The target is an ADF-H domain-containing protein from Mucoromycota.

Target sequence: MAGNLKGATSTCDIEPSLIEKIKEFRFQKFSTNNAAFVLKINKNSLKIEEDEVYDNISLEDLVEELPENTPRYIILSYELKHDDGRVNFPLLFIYWSPSTAKAELHMLYTSAKGDLQQKIDVMRDFEIREPESLSDEYLISQLR

Starting minibinder: GEEERYRRRRRLYELLVRFFDNLERLARGDVGPEERRRLAEEAKENLREIVALDGFKPKEGEDLREYARRLAKEAFKDEEAKRYYRVVEEEVFQ

Predicted complex (target, then binder):
Amino acid sequence: MAGNLKGATSTCDIEPSLIEKIKEFRFQKFSTNNAAFVLKINKNSLKIEEDEVYDNISLEDLVEELPENTPRYIILSYELKHDDGRVNFPLLFIYWSPSTAKAELHMLYTSAKGDLQQKIDVMRDFEIREPESLSDEYLISQLR
Amino acid sequence: GEEERYRRRRRLYELLVRFFDNLERLARGDVGPEERRRLAEEAKENLREIVALDGFKPKEGEDLREYARRLAKEAFKDEEAKRYYRVVEEEVFQ
């Protein structure tokens, strides 16, 4: 009985060095714009891998860089400008899950998401199904 | 070790793909009653194998029907999940 929990398997693995790199991203000072750490799943190895890291990007440009038909995970340092002129950079987990992606990819990414979020400790998450939903208007409305 | 963990992850992924492929075939409804029965039984067998691997751990007290609904909810967007809910309830576990 004692072995079931210890023998449990997530669908995907992530190298400790990548977890450390994501943690370093969390604590870096960035420019006056958004920063994004994009992750993908390698279907052959079943590992979560770095896709691309941006240190100065608008949401509009990020959407243009993201694959149209394939999911991604994004750790986003979002430049949140308040009405009173204050600016802060909340850390968000964006699950890019385009409606055009194959069902098996949705399943794979969804199945690995929870374990990843626990390992990198990013609490705020948003699932984006349509590209136009990854917008300043939407995120501001959710972050009030 | 690492090789054994990979084989378990790979097997789990293959079982999930087969399970949802079977649900999709049932949802389309383009096959006859005998084939529908066979797909439903295969879907149940897929679930039994997934639970045996413990890759998506069932909650305490959760039966296969409840587990299947939760898998669909976790894997798919709202409308697609609702479609598979109906298949789970009406075809697989009726």

Every structure and every outcome here comes from computation, not from measurement at the bench.

## Variant 1: R10V

We begin in the binder's first helix with R10V. The arginine hydrogen-bonds to the backbone of target K43 and N44 and rests against L46.

The predicted affinity conferred by R10V trails that of the running best, our starting design, which we keep. The variant has no reliable placement on the target. Valine's side chain cannot donate hydrogen bonds, so losing those backbone links is a likely cause.

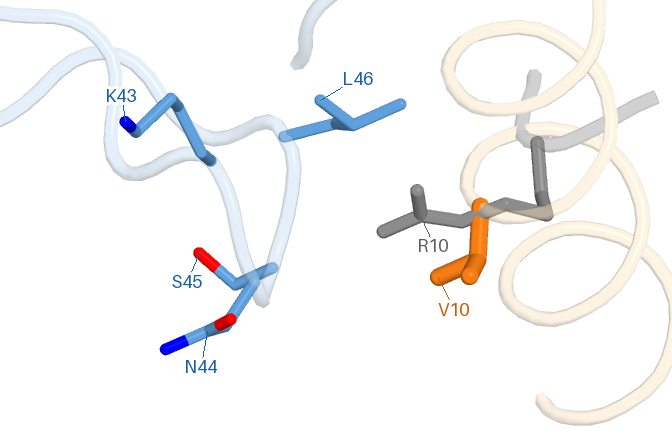
R10V near target K43, N44, S45 and L46, with the old side chain gray, the new one orange and target residues blue. Each close-up shows one of several predicted models, with close polar atoms joined by dashes; only those that persist from model to model count as bonds in the text.

## Variant 2: Y13L

One turn along the helix comes Y13L. This tyrosine lies against two target leucines, L46 and L108.

In silico, this variant's affinity is about on par with the running best, so the tyrosine stays. The binder shifts, the leucine meets target M107 and L108, and binder R5 and R9 form salt bridges with target D13. Gains and losses may roughly cancel.

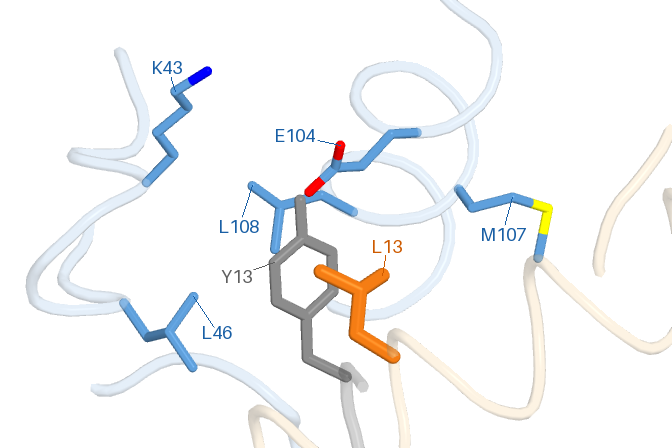
Y13L among target L46, E104, M107 and L108.

## Variant 3: R9Q and L16W

Now take two replacements in the first helix, R9Q and L16W. The arginine lies along target S10, T11 and C12, while the leucine touches target M107.

With both introduced, the forecast for binding is a large improvement, and this becomes the running best. The glutamine hydrogen-bonds to target D13 and the backbone of S10. The tryptophan spreads across M107, L108 and S111 on a target helix, and binder R5 gains a salt bridge to target D13. Better polar pairing and broader hydrophobic cover could both help, but we cannot divide the credit.

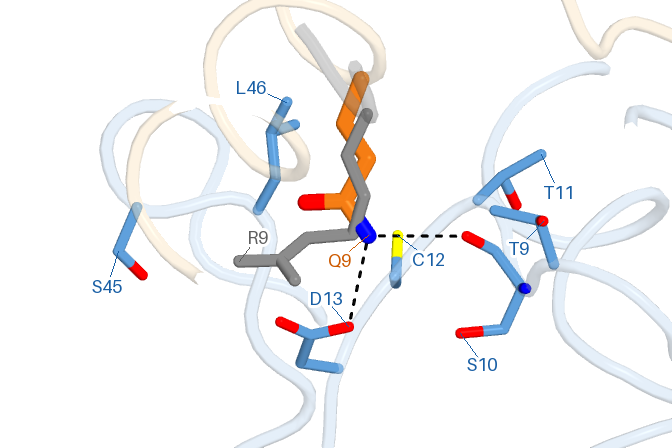
R9Q beside target S10, T11, C12 and D13.

## Variant 4: E74F

We cross to the binder's third helix for E74F. The glutamate only grazes target H106, M107 and T110.

As for this variant, it is predicted to bind much like the running best, and we leave it behind. The ring settles against target M107, T110 and S111, while binder F56 loses touch with S111. Perhaps one contact is simply traded for another.

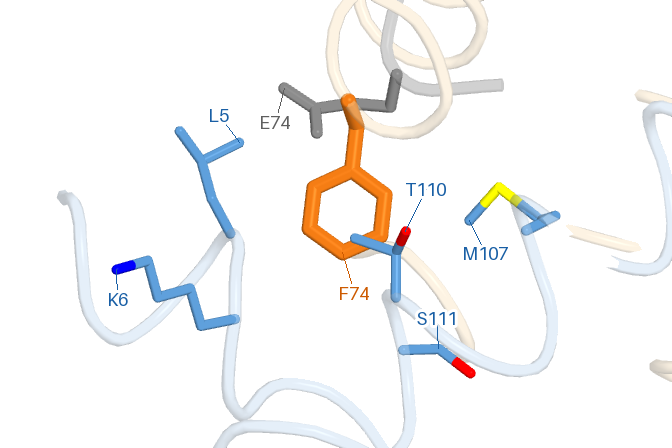
E74F near target M107, T110 and S111, with the old binder overlaid on the new pose.

## Variant 5: F20H

Back in the first helix, F20H replaces a phenylalanine that sits against target A103 and M107.

The computed affinity with F20H falls far below that of the running best, so we keep phenylalanine. No dependable bound arrangement emerges. Histidine is aromatic too, but smaller and more polar, and probably a poor partner for alanine and methionine.

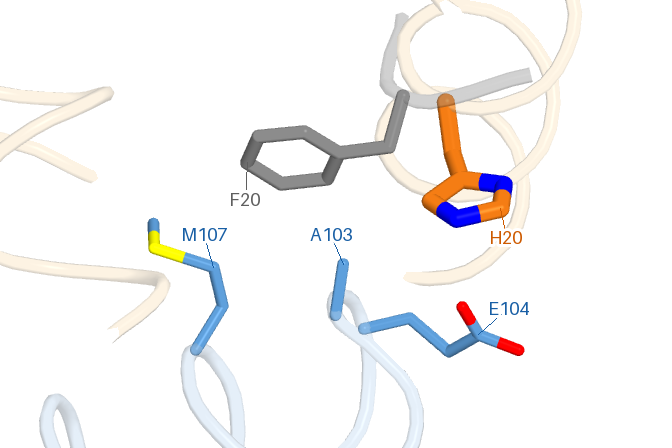
F20H near target A103, E104 and M107, with the variant overlaid on the earlier design's pose.

## Variant 6: L12R

Next is L12R, at a first-helix position that makes only glancing contact with target T11.

In silico, affinity stays about level with the running best, and the replacement is not kept. The arginine hydrogen-bonds to the backbone of target S10, and binder R5 and D54 gain hydrogen bonds to target S10 and T9, respectively. Such bonds may do little more than replace those made with water.

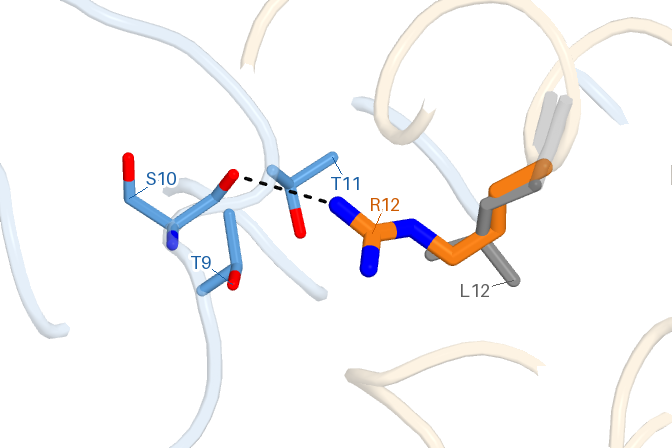
L12R alongside target T9, S10 and T11.

## Variant 7: Y6S

Near the start of that helix we have Y6S. The tyrosine hydrogen-bonds to the backbone of target N44 and leans on S45 and L46.

If serine goes in, the predicted verdict for binding is severe impairment, so the running best stands. The binder cannot be placed with confidence. Serine keeps a hydroxyl, but presumably lacks both the reach and the packing surface that the ring supplies.

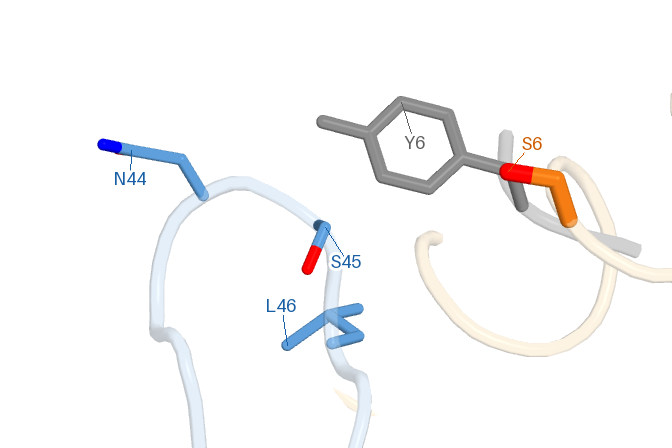
Y6S next to target N44, S45 and L46.

## Variant 8: F76Y

In the loop after the binder's third helix, F76Y adds a hydroxyl to a ring that touches target A103.

This binder is predicted to hold the target far more tightly, and becomes the running best. The tyrosine still touches just A103, while binder F20 gains target E104 and binder K77 gains target S99. A small adjustment of the neighborhood may help, though the contacts don't explain so large an effect.

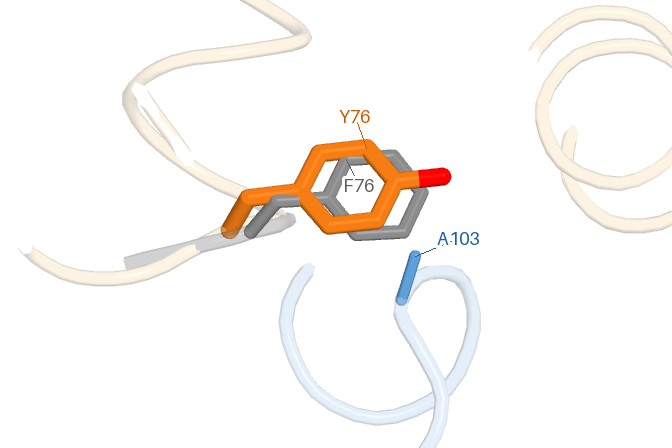
F76Y beside target A103.

## Variant 9: R5Y

Consider R5Y in the first helix. The arginine touches target G7 and forms a salt bridge with target D13.

The modelled affinity conferred by R5Y lags far behind the running best, so arginine remains. The tyrosine only brushes target S10, the binder shifts, and its Q9 loses both hydrogen bonds to the target. The salt bridge may help hold this stretch of helix in position.

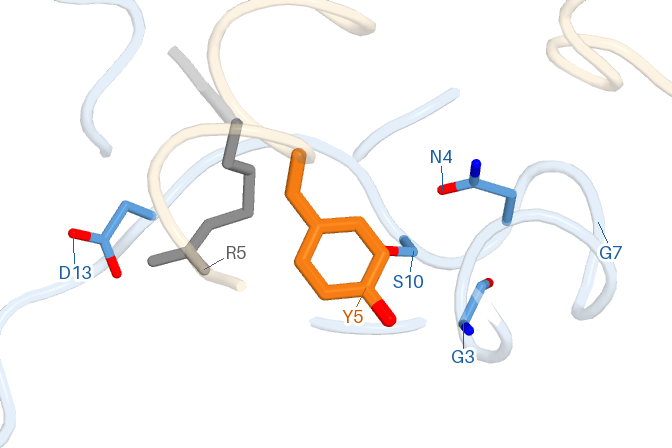
R5Y near target G7, S10 and D13.

## Variant 10: F56A and E74Q

Here we pair F56A, in a binder loop, with E74Q in the third helix. The phenylalanine contacts target M107, and the glutamate skims target H106, M107 and T110.

In silico, the pair's affinity roughly matches the running best, and neither replacement goes forward. The alanine has no lasting target contact, while the glutamine lies against M107. Either the ring contributes little or the two changes offset each other.

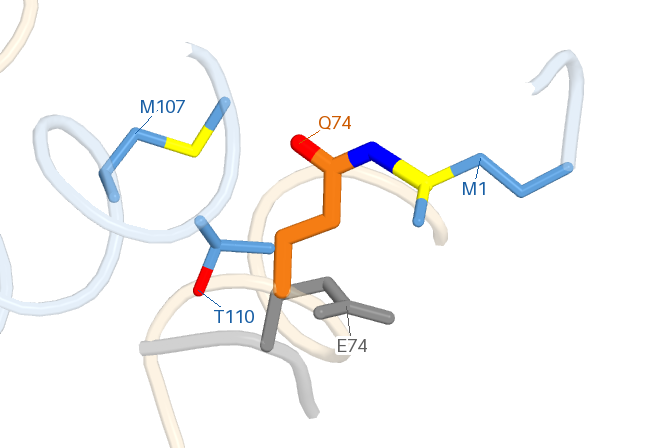
E74Q with target M1, M107 and T110.

## Variant 11: F20Q

With F20Q we revisit the first-helix phenylalanine, now in contact with target A103, E104 and M107.

Put glutamine there, and binding is expected to suffer greatly, leaving the running best unchanged. There is no trustworthy pose to inspect. As with histidine, a polar side chain seems a poor substitute for a large hydrophobic ring.

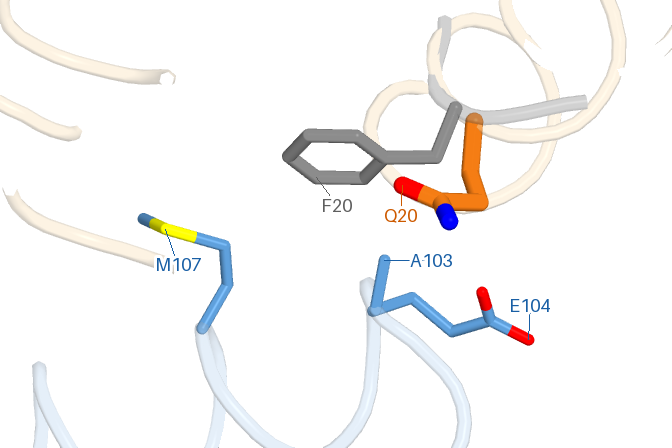
F20Q by target A103, E104 and M107, with the variant superimposed on the earlier design's pose.

## Variant 12: L71V

L71V shortens a side chain in the binder's third helix that rests on target M107.

With this replacement, the prediction is tighter binding, and we carry it forward as the running best. Valine still touches M107, but contacts rearrange in the first helix: binder Q9 gains target L46, Y13 trades target L46 for L105, and W16 trades target L108 for E104. The smaller residue may let the helices seat better, although no single contact explains the gain.

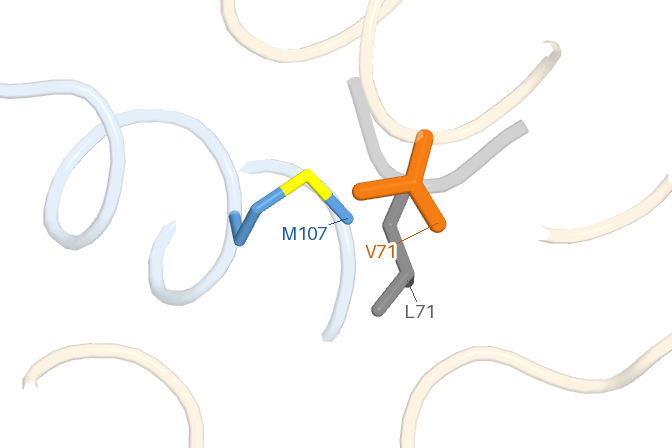
L71V next to target M107.

## Variant 13: E74R

E74R reverses a charge in the third helix. The glutamate now touches target M107, hydrogen-bonds to T110, and sits near the target's similarly charged E127.

The predicted affinity with E74R about equals that of the running best, which we retain. Arginine makes a salt bridge with E127, but approaches the target's positive R129 and gives up the M107 and T110 contacts. The new attraction is plausibly offset by those costs.

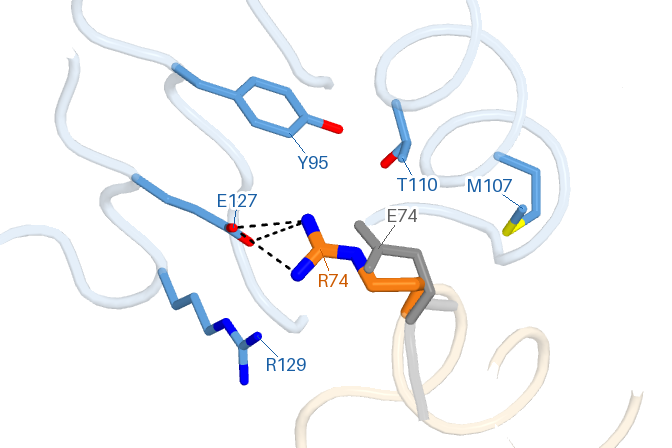
E74R among target M107, T110, E127 and R129.

## Variant 14: Y13F and E74R

Now E74R comes with Y13F. The first-helix tyrosine contacts target E104, L105 and L108, and the glutamate again lies on target M107 and T110, near E127.

In silico, affinity is comparable to the running best, so neither is adopted. Phenylalanine keeps the tyrosine's partners and adds target K43 and L46. Arginine bridges to E127 while still touching M107 and T110. The hydroxyl looks dispensable here, and notice that extra contacts need not make a better design.

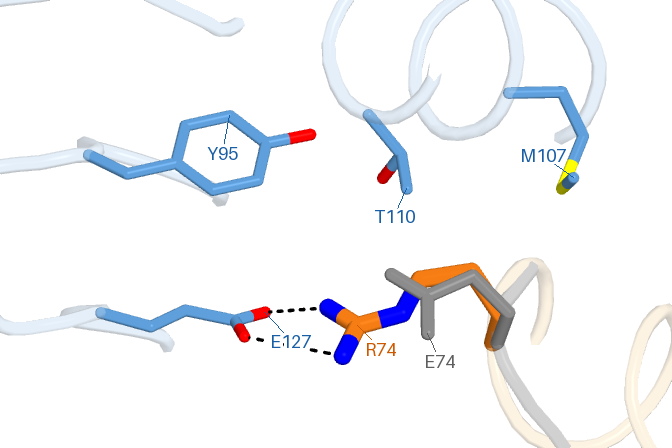
E74R near target Y95, M107, T110 and E127.

## Variant 15: R5Y

We return to R5Y, this time on the binder carrying V71. The arginine lies against target D13 and forms a salt bridge with it.

If tyrosine is introduced, the computed verdict is weaker binding, and the running best holds. The tyrosine does contact D13 and hydrogen-bonds to its backbone, but the charge pairing is gone, and binder Q9 again loses both hydrogen bonds. That repetition suggests that R5 supports its neighbor one turn along.

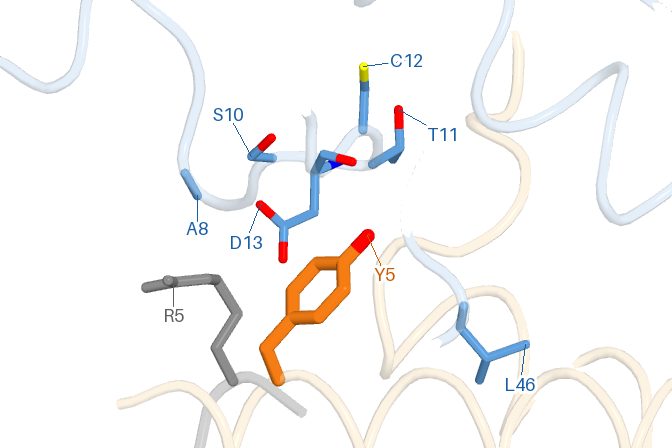
R5Y alongside target S10, T11, C12 and D13.

## Variant 16: F20V and D54Y

This variant combines F20V in the first helix with D54Y in a loop. The phenylalanine covers target A103, E104 and M107, and the aspartate touches target T9.

As for the pair, it is predicted to bind far more loosely than the running best, and we drop it. Valine reaches only A103, the new tyrosine meets target A8, and binder Y13 loses target E104 and L105. The other replacements of F20 make the missing ring the likely cause, but D54Y could contribute.

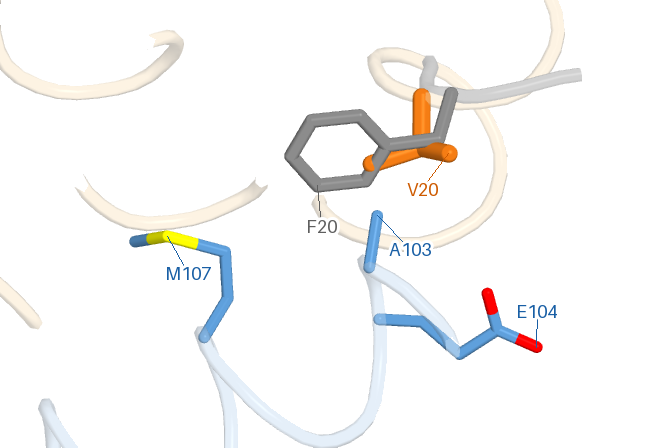
F20V facing target A103, E104 and M107.

## Variant 17: R10L and W16F

R10L and W16F both sit in the first helix. The arginine hydrogen-bonds to the backbone of target K43 and N44 and touches L46; the tryptophan lies over target E104 and M107.

The expected affinity with these replacements trails that of the running best, so neither stays. Leucine keeps L46 without the hydrogen bonds, and phenylalanine keeps only M107. Losing the bonds fits what we saw with R10V, though the smaller ring may matter too.

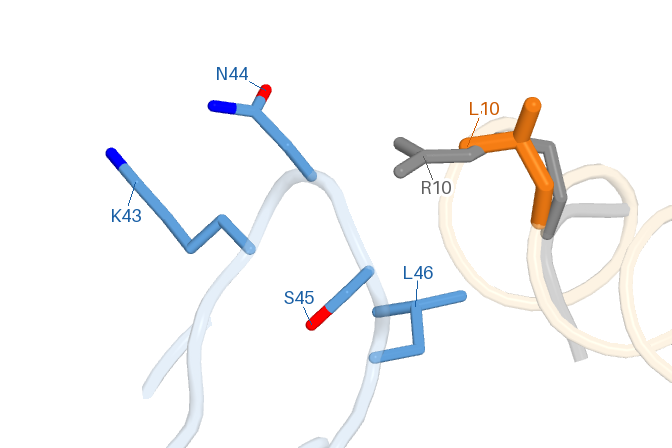
R10L beside target K43, N44, S45 and L46.

## What this target wants

The best design overall carries R9Q, L16W, L71V and F76Y. It has a confidently modelled interface and is predicted to bind far better than the start.

Final sequence: GEEERYRRQRRLYELWVRFFDNLERLARGDVGPEERRRLAEEAKENLREIVALDGFKPKEGEDLREYARRVAKEAYKDEEAKRYYRVVEEEVFQ

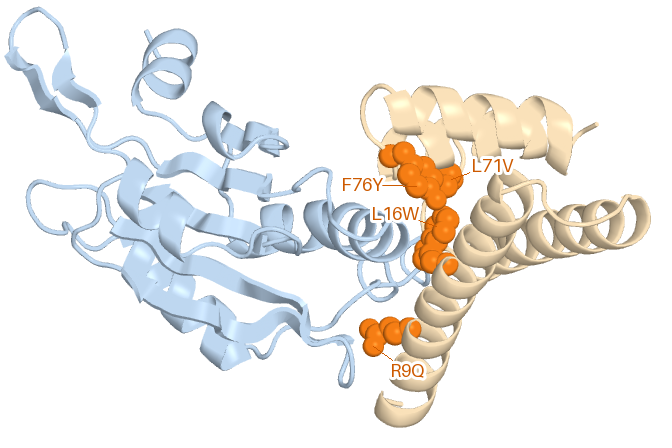
The whole final complex, with the target pale blue, the binder pale orange and side chains that differ from the start as orange spheres.

So what should you take away? The predictions favor a first helix that makes polar links to the target's loops and lays aromatic rings on its helix. On the polar side, they favor arginine at binder position 5 to pair with target D13, and tyrosine at 6 and arginine at 10 to reach the target backbone around K43 and N44. Glutamine at 9, bonding to target S10 and D13, is favored together with tryptophan at 16, over target M107.

Against the target helix, the predictions favor phenylalanine at binder position 20, supported by valine at 71 and tyrosine at 76. Binder position 13 appears to accept other sizable hydrophobic side chains, and position 74 takes quite different ones with no clear gain.

What they advise avoiding in the binder is a polar or small residue at 20, a short one at 6, an aliphatic one at 10, and trading the charge at 5 for a ring.